# A minibinder for ribosomal-protein-alanine N-acetyltransferase

A valine marks this site on the ribosomal-protein-alanine N-acetyltransferase from Parvularculaceae. In the starting design, its backbone pairs with a strand of a 79-residue minibinder, while its side chain lies against the binder's first helix.

Target sequence: MVLLDFPLNDPSNAILVEDGIYLRYPQERDYEHWAGIRAASRSHLQPFEPLWAVDELSMSSFRKRLRIYARDIRAGVCRPYFIFRSQDDMLVGGCTLSNIRRRAAMSATLGYWVGRDHIRKGYALSAVKAAVRSAFDTLKMERIEAACLPDNRASQNLLIKAGFRKEGVARNYLRINGKRRDHVLFGLDPEDFRKIDD

Starting binder: RRRRILVIEMPPPSRNFELVLRILRRLLRYLERKGKGKRAERRVREAIREVEDRERRAPEDPDPNDIIVLRIDLSDDDQ

Backbone model:
């Protein structure tokens, strides 16, 4: 049993509840489950992610990642969530609001991943809805952005179900698995999101 | 500036109250084991009561866009 530990010395924390799941920030005790789901999902995830380092799944890399997250949460520029199934607290994926900007922009970027054995069960859509709702209602964002590889039809379709609109193609947008790739760009505003029924 | 705020955000459907109460009760047990959080323990107990009260008063057909946001100060900075 992994406890829902609340680190006493960490910055402010958040739990986003959505039908059947909850989102919370990663903790050191998540390492074993995270490394396991990532390893089991490597061939499924690697084509769509930046190139994995040789030690990507090591404990030392995970701790380093947690330190970066803590810094970025404190600075208000990132909300990096893990996705847990409510029934048994199983880690099933991740969902991140990054590049959170204020003033004239009031925007954030959404990314997510779900483990190979947990796809097509609604977890990703529920997590995206929870993160987007939090961004609009609590963070007062006015726009959420997302980008998908052109051949990632599943992710494009999920974003459309969550209310995102396709806005164009950005050439050489990100380095994915070692190569700069074009991405299909998506945007979402609060009014269009609130039109989506559960 | 060393405030430790837990924010819990939930849509209003009643099924979410059970999950939130489970989370809060686990948090309370954690704080009690640490023994260094009397103010935080009290605030978590208050949050549990607030959630229980909201559950009793929940409308039959809530607007799913009216999310419930709980802000709980877990700071244990004073002696």
């Amino acid at each position: 049993m992994v406890l829902l530990d609340f680190p006493l010395n960490d910055p402010s924390n958040a739990i986003l509840v959505e039908d059947g799941i909850y989102l919370r920030y990663p903790q050191e005790r998540d390492y074993e489950h995270w490394a396991g789901i990532r390893a089991a999902s490597r061939s499924h995830l690697q084509p769509f992610e930046p190139l994995w380092a040789v030690d990507e799944l090591s404990m030392s890399s995970f701790r380093k990642r947690l330190r970066i997250y803590a810094r970025d949460i404190r600075a208000g520029v990132c909300r990096p969530y893990f996705i847990f199934r409510s029934q048994d607290d199983m880690l099933v994926g991740g969902c991140t609001l990054s590049n959170i900007r204020r003033r004239a922009a009031m925007s954030a970027t959404l990314g997510y991943w779900v483990g190979r054995d947990h796809i097509r069960k609604g977890y990703a859509l529920s997590a995206v809805k929870a993160a987007v709702r939090s961004a609009f209602d609590t963070l007062k964002m006015e726009r959420i952005e997302a980008a998908c590889l052109p051949d990632n039809r599943a992710s494009q379709n999920l974003l459309i179900k969550a209310g995102f609109r396709k806005e164009g193609v950005a050439r050489n947008y990100l380095r994915i698995n070692g190569k700069r790739r074009d991405h299909v760009l998506f945007g979402l505003d609060p009014e269009d999101f609130r039109k989506i029924d559960d | 500036r060393r405030r430790r705020i837990l924010v819990i955000e939930m849509p209003p459907p009643s099924r979410n109250f059970e999950l939130v109460l489970r989370i809060l009760r686990r948090l309370l047990r954690y704080l009690e084991r640490k023994g260094k959080g009397k103010r935080a323990e009290r605030r978590v107990r208050e949050a549990i009561r607030e959630v229980e009260d909201r559950e009793r008063r929940a409308p039959e057909d809530p607007d799913p866009n009216d999310i419930i946001v709980l802000r709980i100060d877990l700071s244990d900075d004073d002696q």

That valine is target V17. Each trial alters the incumbent, the best design so far, and its changes carry forward only if the variant ranks better. All structures and outcomes here are computed predictions, and none has been measured.

Trial 1. V20H changes a residue of the binder's first helix that rests against target V17. The variant ranks far worse and is dropped. No reliable bound arrangement emerges, plausibly because a larger, polar ring fits poorly where two valines met.

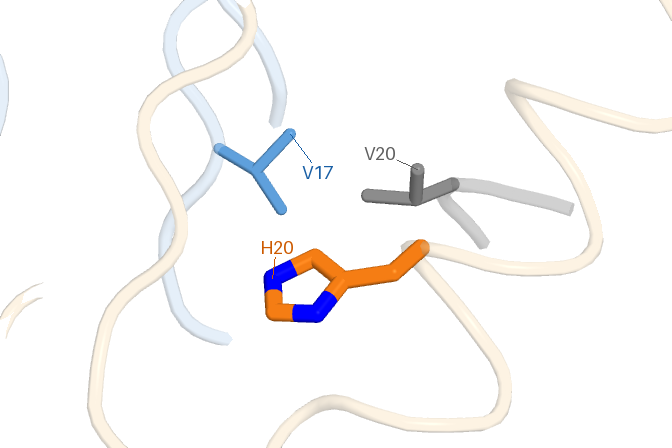
V20H beside target V17, with the old side chain gray, the new one orange and the target blue. The close-ups each come from a single predicted structure, whose polar contacts are dashed; the text follows the consensus of the predictions, so the two can differ.

Trial 2. L6V+N16D+R22Y spans the binder's first strand and first helix. L6 touches target F6, N13 and I15, N16 touches target V17, and R22 forms a hydrogen bond to the backbone of target S86 and a salt bridge to D89. Computed binding goes down sharply, and the incumbent stays. The complex is too uncertain to read. Reduced packing or the loss of a charge pair could be responsible, but no single change can be blamed.

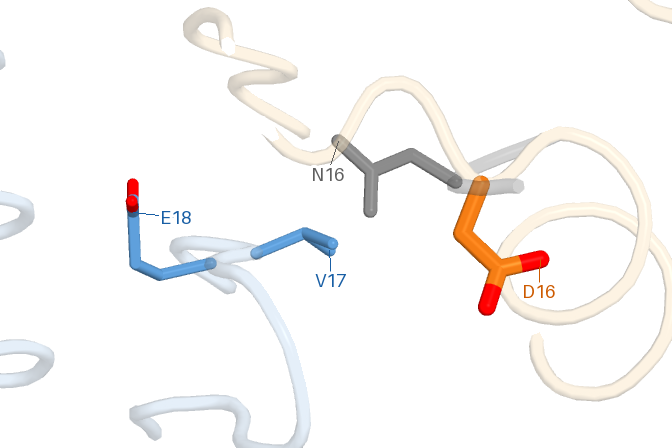
N16D, overlaid on the earlier design's pose, near target V17 and E18.

Trial 3. P13R replaces a binder loop proline that has no lasting contact with the target. The variant ranks better and becomes the incumbent. R13 forms a salt bridge with target E18, so the gain probably comes from bringing a positive charge to an acidic patch. Elsewhere, binder R4 gains packing against target L8, and binder R15 loses its packing against target D19.

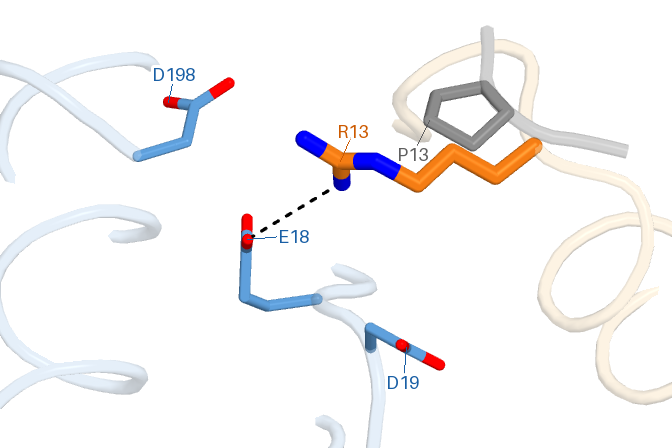
P13R with target E18, D19 and D198.

Trial 4. L6M alters the binder strand leucine that lies against target F6, N13 and I15. It ranks worse, so leucine stays. Methionine still reaches F6 and I15 but loses N13, suggesting that a branched leucine fills this space better than a slender, flexible chain.

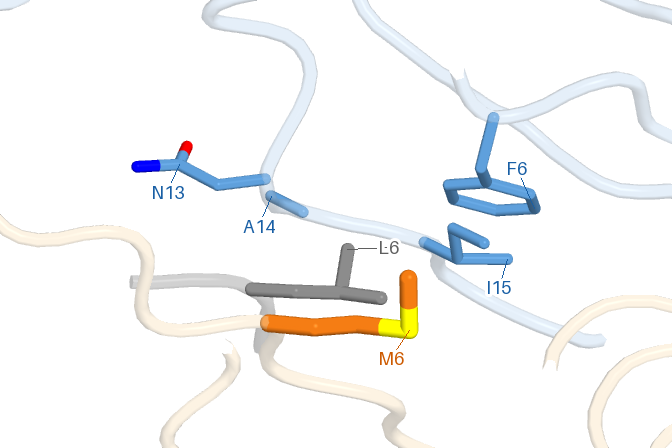
L6M among target F6, N13, A14 and I15.

Trial 5. M10K changes a binder strand residue that touches target V17. Computed binding goes down steeply, and the change is discarded. The binder cannot be placed with confidence. A likely reason is the cost of putting lysine's charge against a nonpolar side chain.

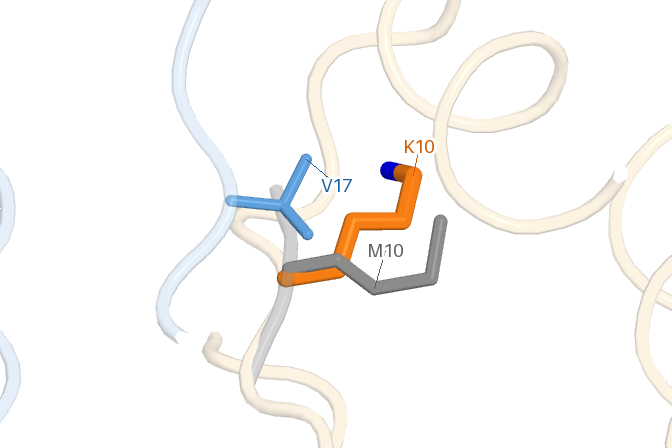
M10K beside target V17.

Trial 6. E9A shortens a binder strand glutamate whose backbone pairs with target I15 and V17. Its side chain lies against target L16 and T138 and hydrogen-bonds to S134 and T138. The variant ranks worse and is not kept. Alanine preserves the backbone pairing but none of the side-chain contacts, and new packing elsewhere does not compensate. The glutamate appears to tie the binder's strand to the target's helix by accepting hydrogen bonds from its hydroxyl groups.

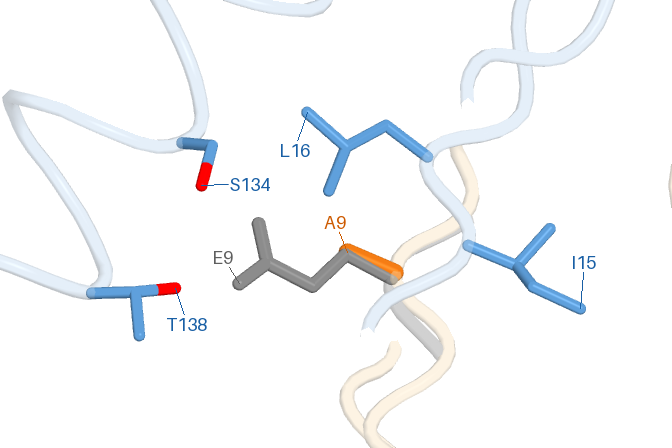
E9A with target I15, L16, S134 and T138.

Trial 7. V7L enlarges a binder strand residue whose backbone pairs with target N13 and I15. The ranking is essentially unchanged, and valine stays. Leucine keeps the pairing and adds contact with target A14, to no evident benefit, so this position may contribute mainly through its backbone.

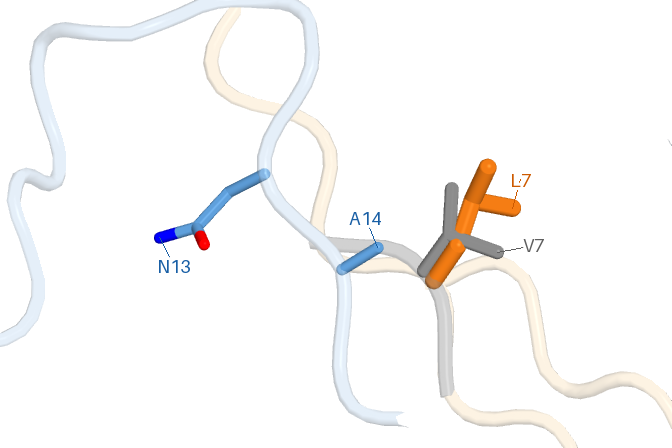
V7L near target N13 and A14.

Trial 8. L19V+I23L+Y30E lies wholly in the binder's first helix. L19 touches target V17, Y22 and S86, I23 touches target L3 and I15, and Y30 only grazes target D5 and F6. Computed binding goes up, and all three changes are carried forward. V19 retains V17 and S86, L23 takes over contact with Y22, and E30 has no settled partner. Binder R4 and L27 lose their packing against target L8 and F6, respectively. The helix may sit more comfortably with this arrangement of nonpolar side chains, though the credit cannot be divided among the changes.

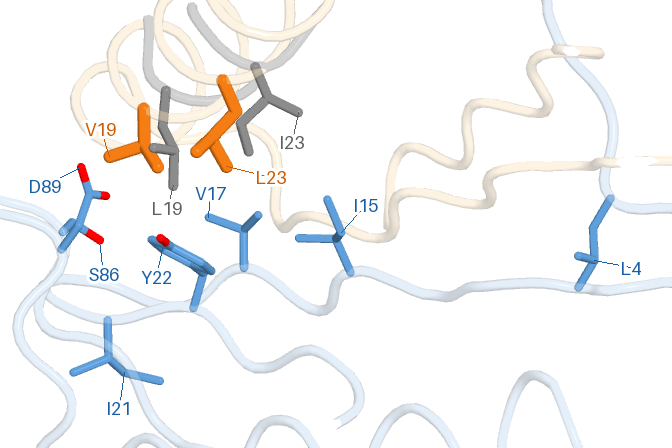
L19V+I23L with target I15, V17, Y22, S86 and their neighbors.

Trial 9. R4H changes a binder loop residue that now lacks a persistent target contact. The variant ranks about level with the incumbent, which stays. Histidine meets target P7 and hydrogen-bonds to the backbone of target L8. Contacts between loops may gain little once the cost of ordering them is paid.

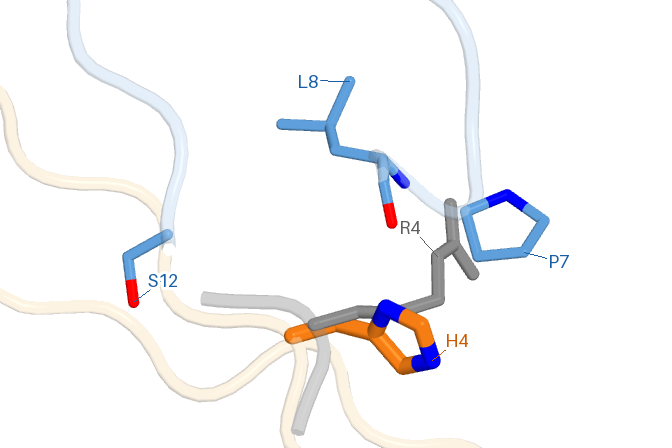
R4H with target P7, L8 and S12.

Trial 10. E9I+N16M+V69L replaces the binder glutamate bonded to target S134 and T138, the helix asparagine touching target V17, and a second-strand valine with no regular contact. It ranks far worse and is set aside. I9 keeps the backbone pairing and contact with target L16 but loses the side-chain hydrogen bonds. M16 spreads over target V17, E18 and D19, L69 brushes target T138, and binder R15 gains a salt bridge to D19. The lost hydrogen bonds are a likely cause, as with E9A, although the other changes may contribute.

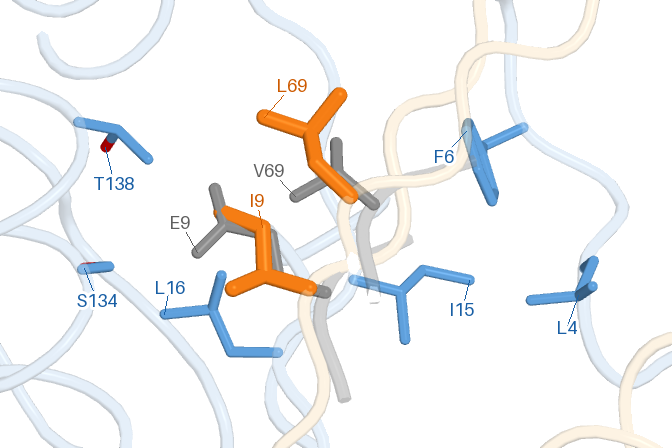
E9I+V69L with target residues including I15, L16, S134 and T138.

Trial 11. I8L+L70I+R71M involves two binder strands. I8 skims target I15 and V17, while L70 and R71 have no consistent target partners. Computed binding hardly moves, and the incumbent stays. Binder L8 settles against target I15 and the other two remain unengaged, which suggests that these side chains are peripheral to recognition.

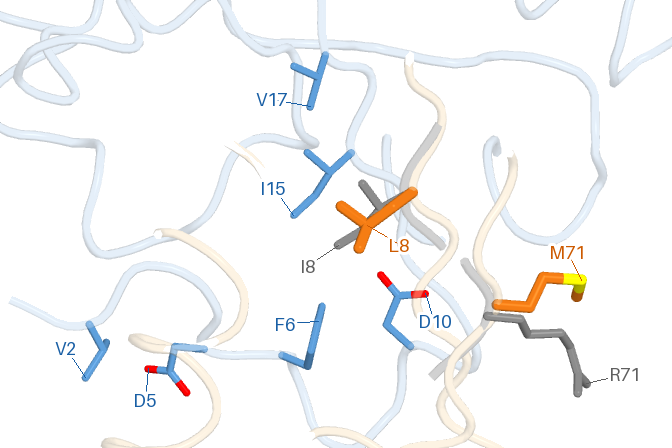
I8L+R71M with target V2, D5, F6, D10, I15 and V17.

Trial 12. L23R+R26Y+R71I changes the binder helix leucine against target Y22, the helix arginine paired with target D89, and an unengaged strand arginine. The result ranks far worse and is dropped. R23 lies against Y22, hydrogen-bonds to it and pairs with D89, but also comes close to target R24 and R29. Y26 loses the salt bridge, and I71 just reaches target M1. Repulsion between arginines may outweigh the new bonds, though the trial does not isolate it.

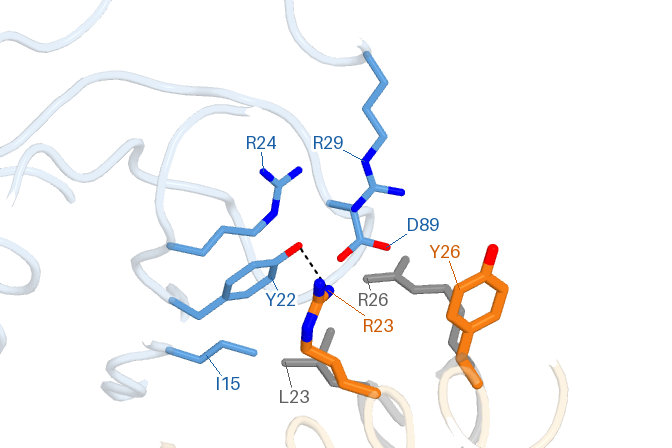
L23R+R26Y with target I15, Y22, R24, R29 and D89.

Trial 13. D66A removes a carboxylate from a binder loop position with no stable target contact. The variant ranks better and takes over as incumbent. Alanine makes no stable contact either, but binder E9 gains packing against target T138, and binder N16 a hydrogen bond to target D19. Local contacts do not explain the gain, which may be indirect.

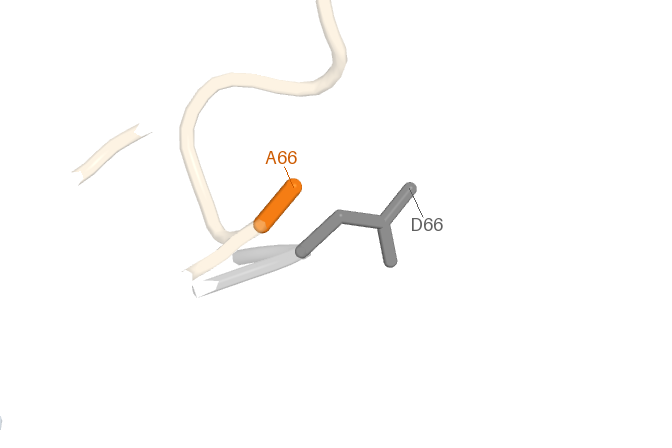
D66A, with no target residue close enough to draw.

Trial 14. V7T puts a hydroxyl on the binder strand residue paired with target N13 and I15. Computed binding holds about steady, and valine is retained. The pairing persists, while binder L23 and L74 lose contact with target L3 and F6, respectively. As with V7L, the backbone seems to matter more than the side chain.

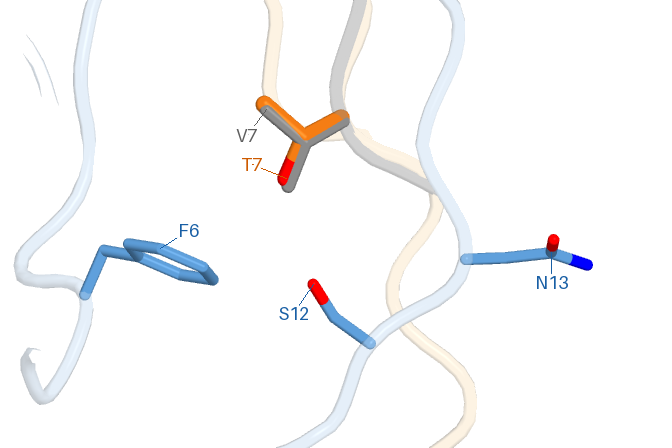
V7T near target F6, S12 and N13.

Trial 15. R26M+R57K+I67T changes the binder arginine paired with target D89, a second-helix arginine without a regular partner, and a loop isoleucine against target R133. The ranking is much the same, so the incumbent stands. M26 only grazes target M1 and D89, K57 stays unengaged, and T67 hydrogen-bonds to target D137. Binder P11 now meets R133, and binder N16 loses its bond to target D19. Either the R26 salt bridge is dispensable or the new contacts offset its loss.

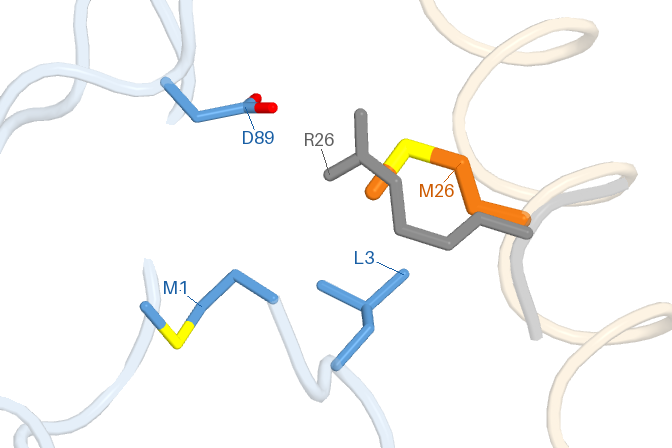
R26M with target M1, L3 and D89.

Trial 16. R3K+V19Y+R22W alters a binder loop residue that brushes target P11, the helix valine against target V17 and S86, and the helix arginine bonded to target S86 and D89. Computed binding goes down, and the changes are not kept. K3 grazes target L8, Y19 adds contact with target Y22, and W22 finds no steady partner. Packing also shifts around binder R4, L6, V7 and R15. Losing R22's polar bonds is a plausible cause, though the bulk of Y19 could also matter.

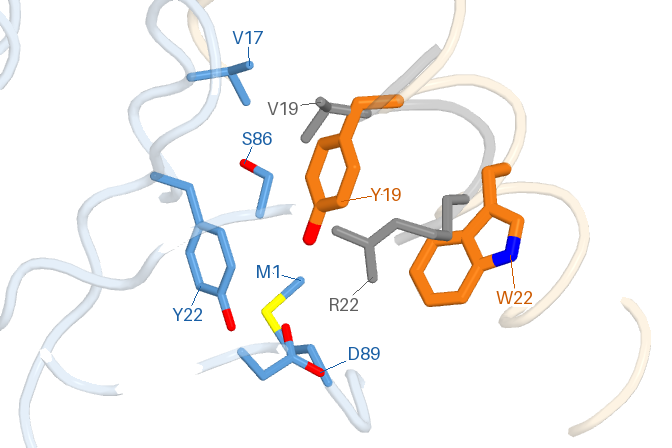
V19Y+R22W with target M1, V17, Y22, S86 and D89.

The best design overall comes from trial 13. It carries P13R+L19V+I23L+Y30E+D66A, ranks far better than the start, and has a confidently predicted interface.

Final binder: RRRRILVIEMPPRSRNFEVVLRLLRRLLRELERKGKGKRAERRVREAIREVEDRERRAPEDPDPNAIIVLRIDLSDDDQ

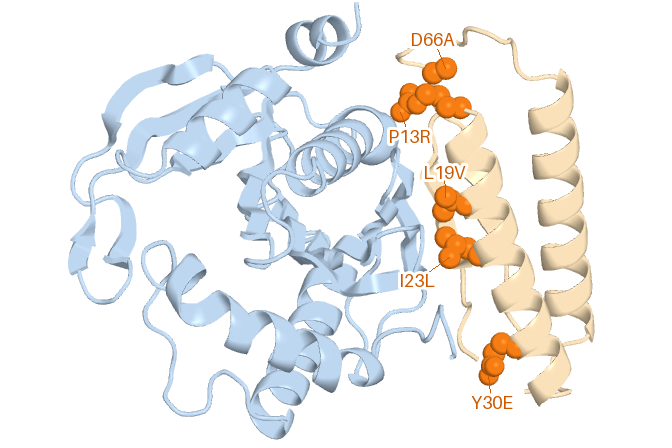
The final complex, with the target pale blue, the binder pale orange and side chains that differ from the start as orange spheres.

The predictions favor a binder strand whose backbone, at positions 5, 7 and 9, pairs with the target from P11 to V17. On that strand they prefer leucine at 6 and a glutamate at 9 that reaches target S134 and T138, while position 7 accepts valine, leucine or threonine. Near target V17 they favor nonpolar side chains at binder positions 10 and 20. Aliphatic residues at 19 and 23 also appear to suit the site, on the evidence of combined changes.

Around this core, the predictions favor arginine at binder position 13, facing target E18 and D19, and probably at 22, facing target S86 and D89. The case for R26 is weaker. They argue against lysine at 10, histidine at 20, removing the hydrogen-bonding side chain at 9 and, less certainly, placing a positive charge at 23 near target R24 and R29.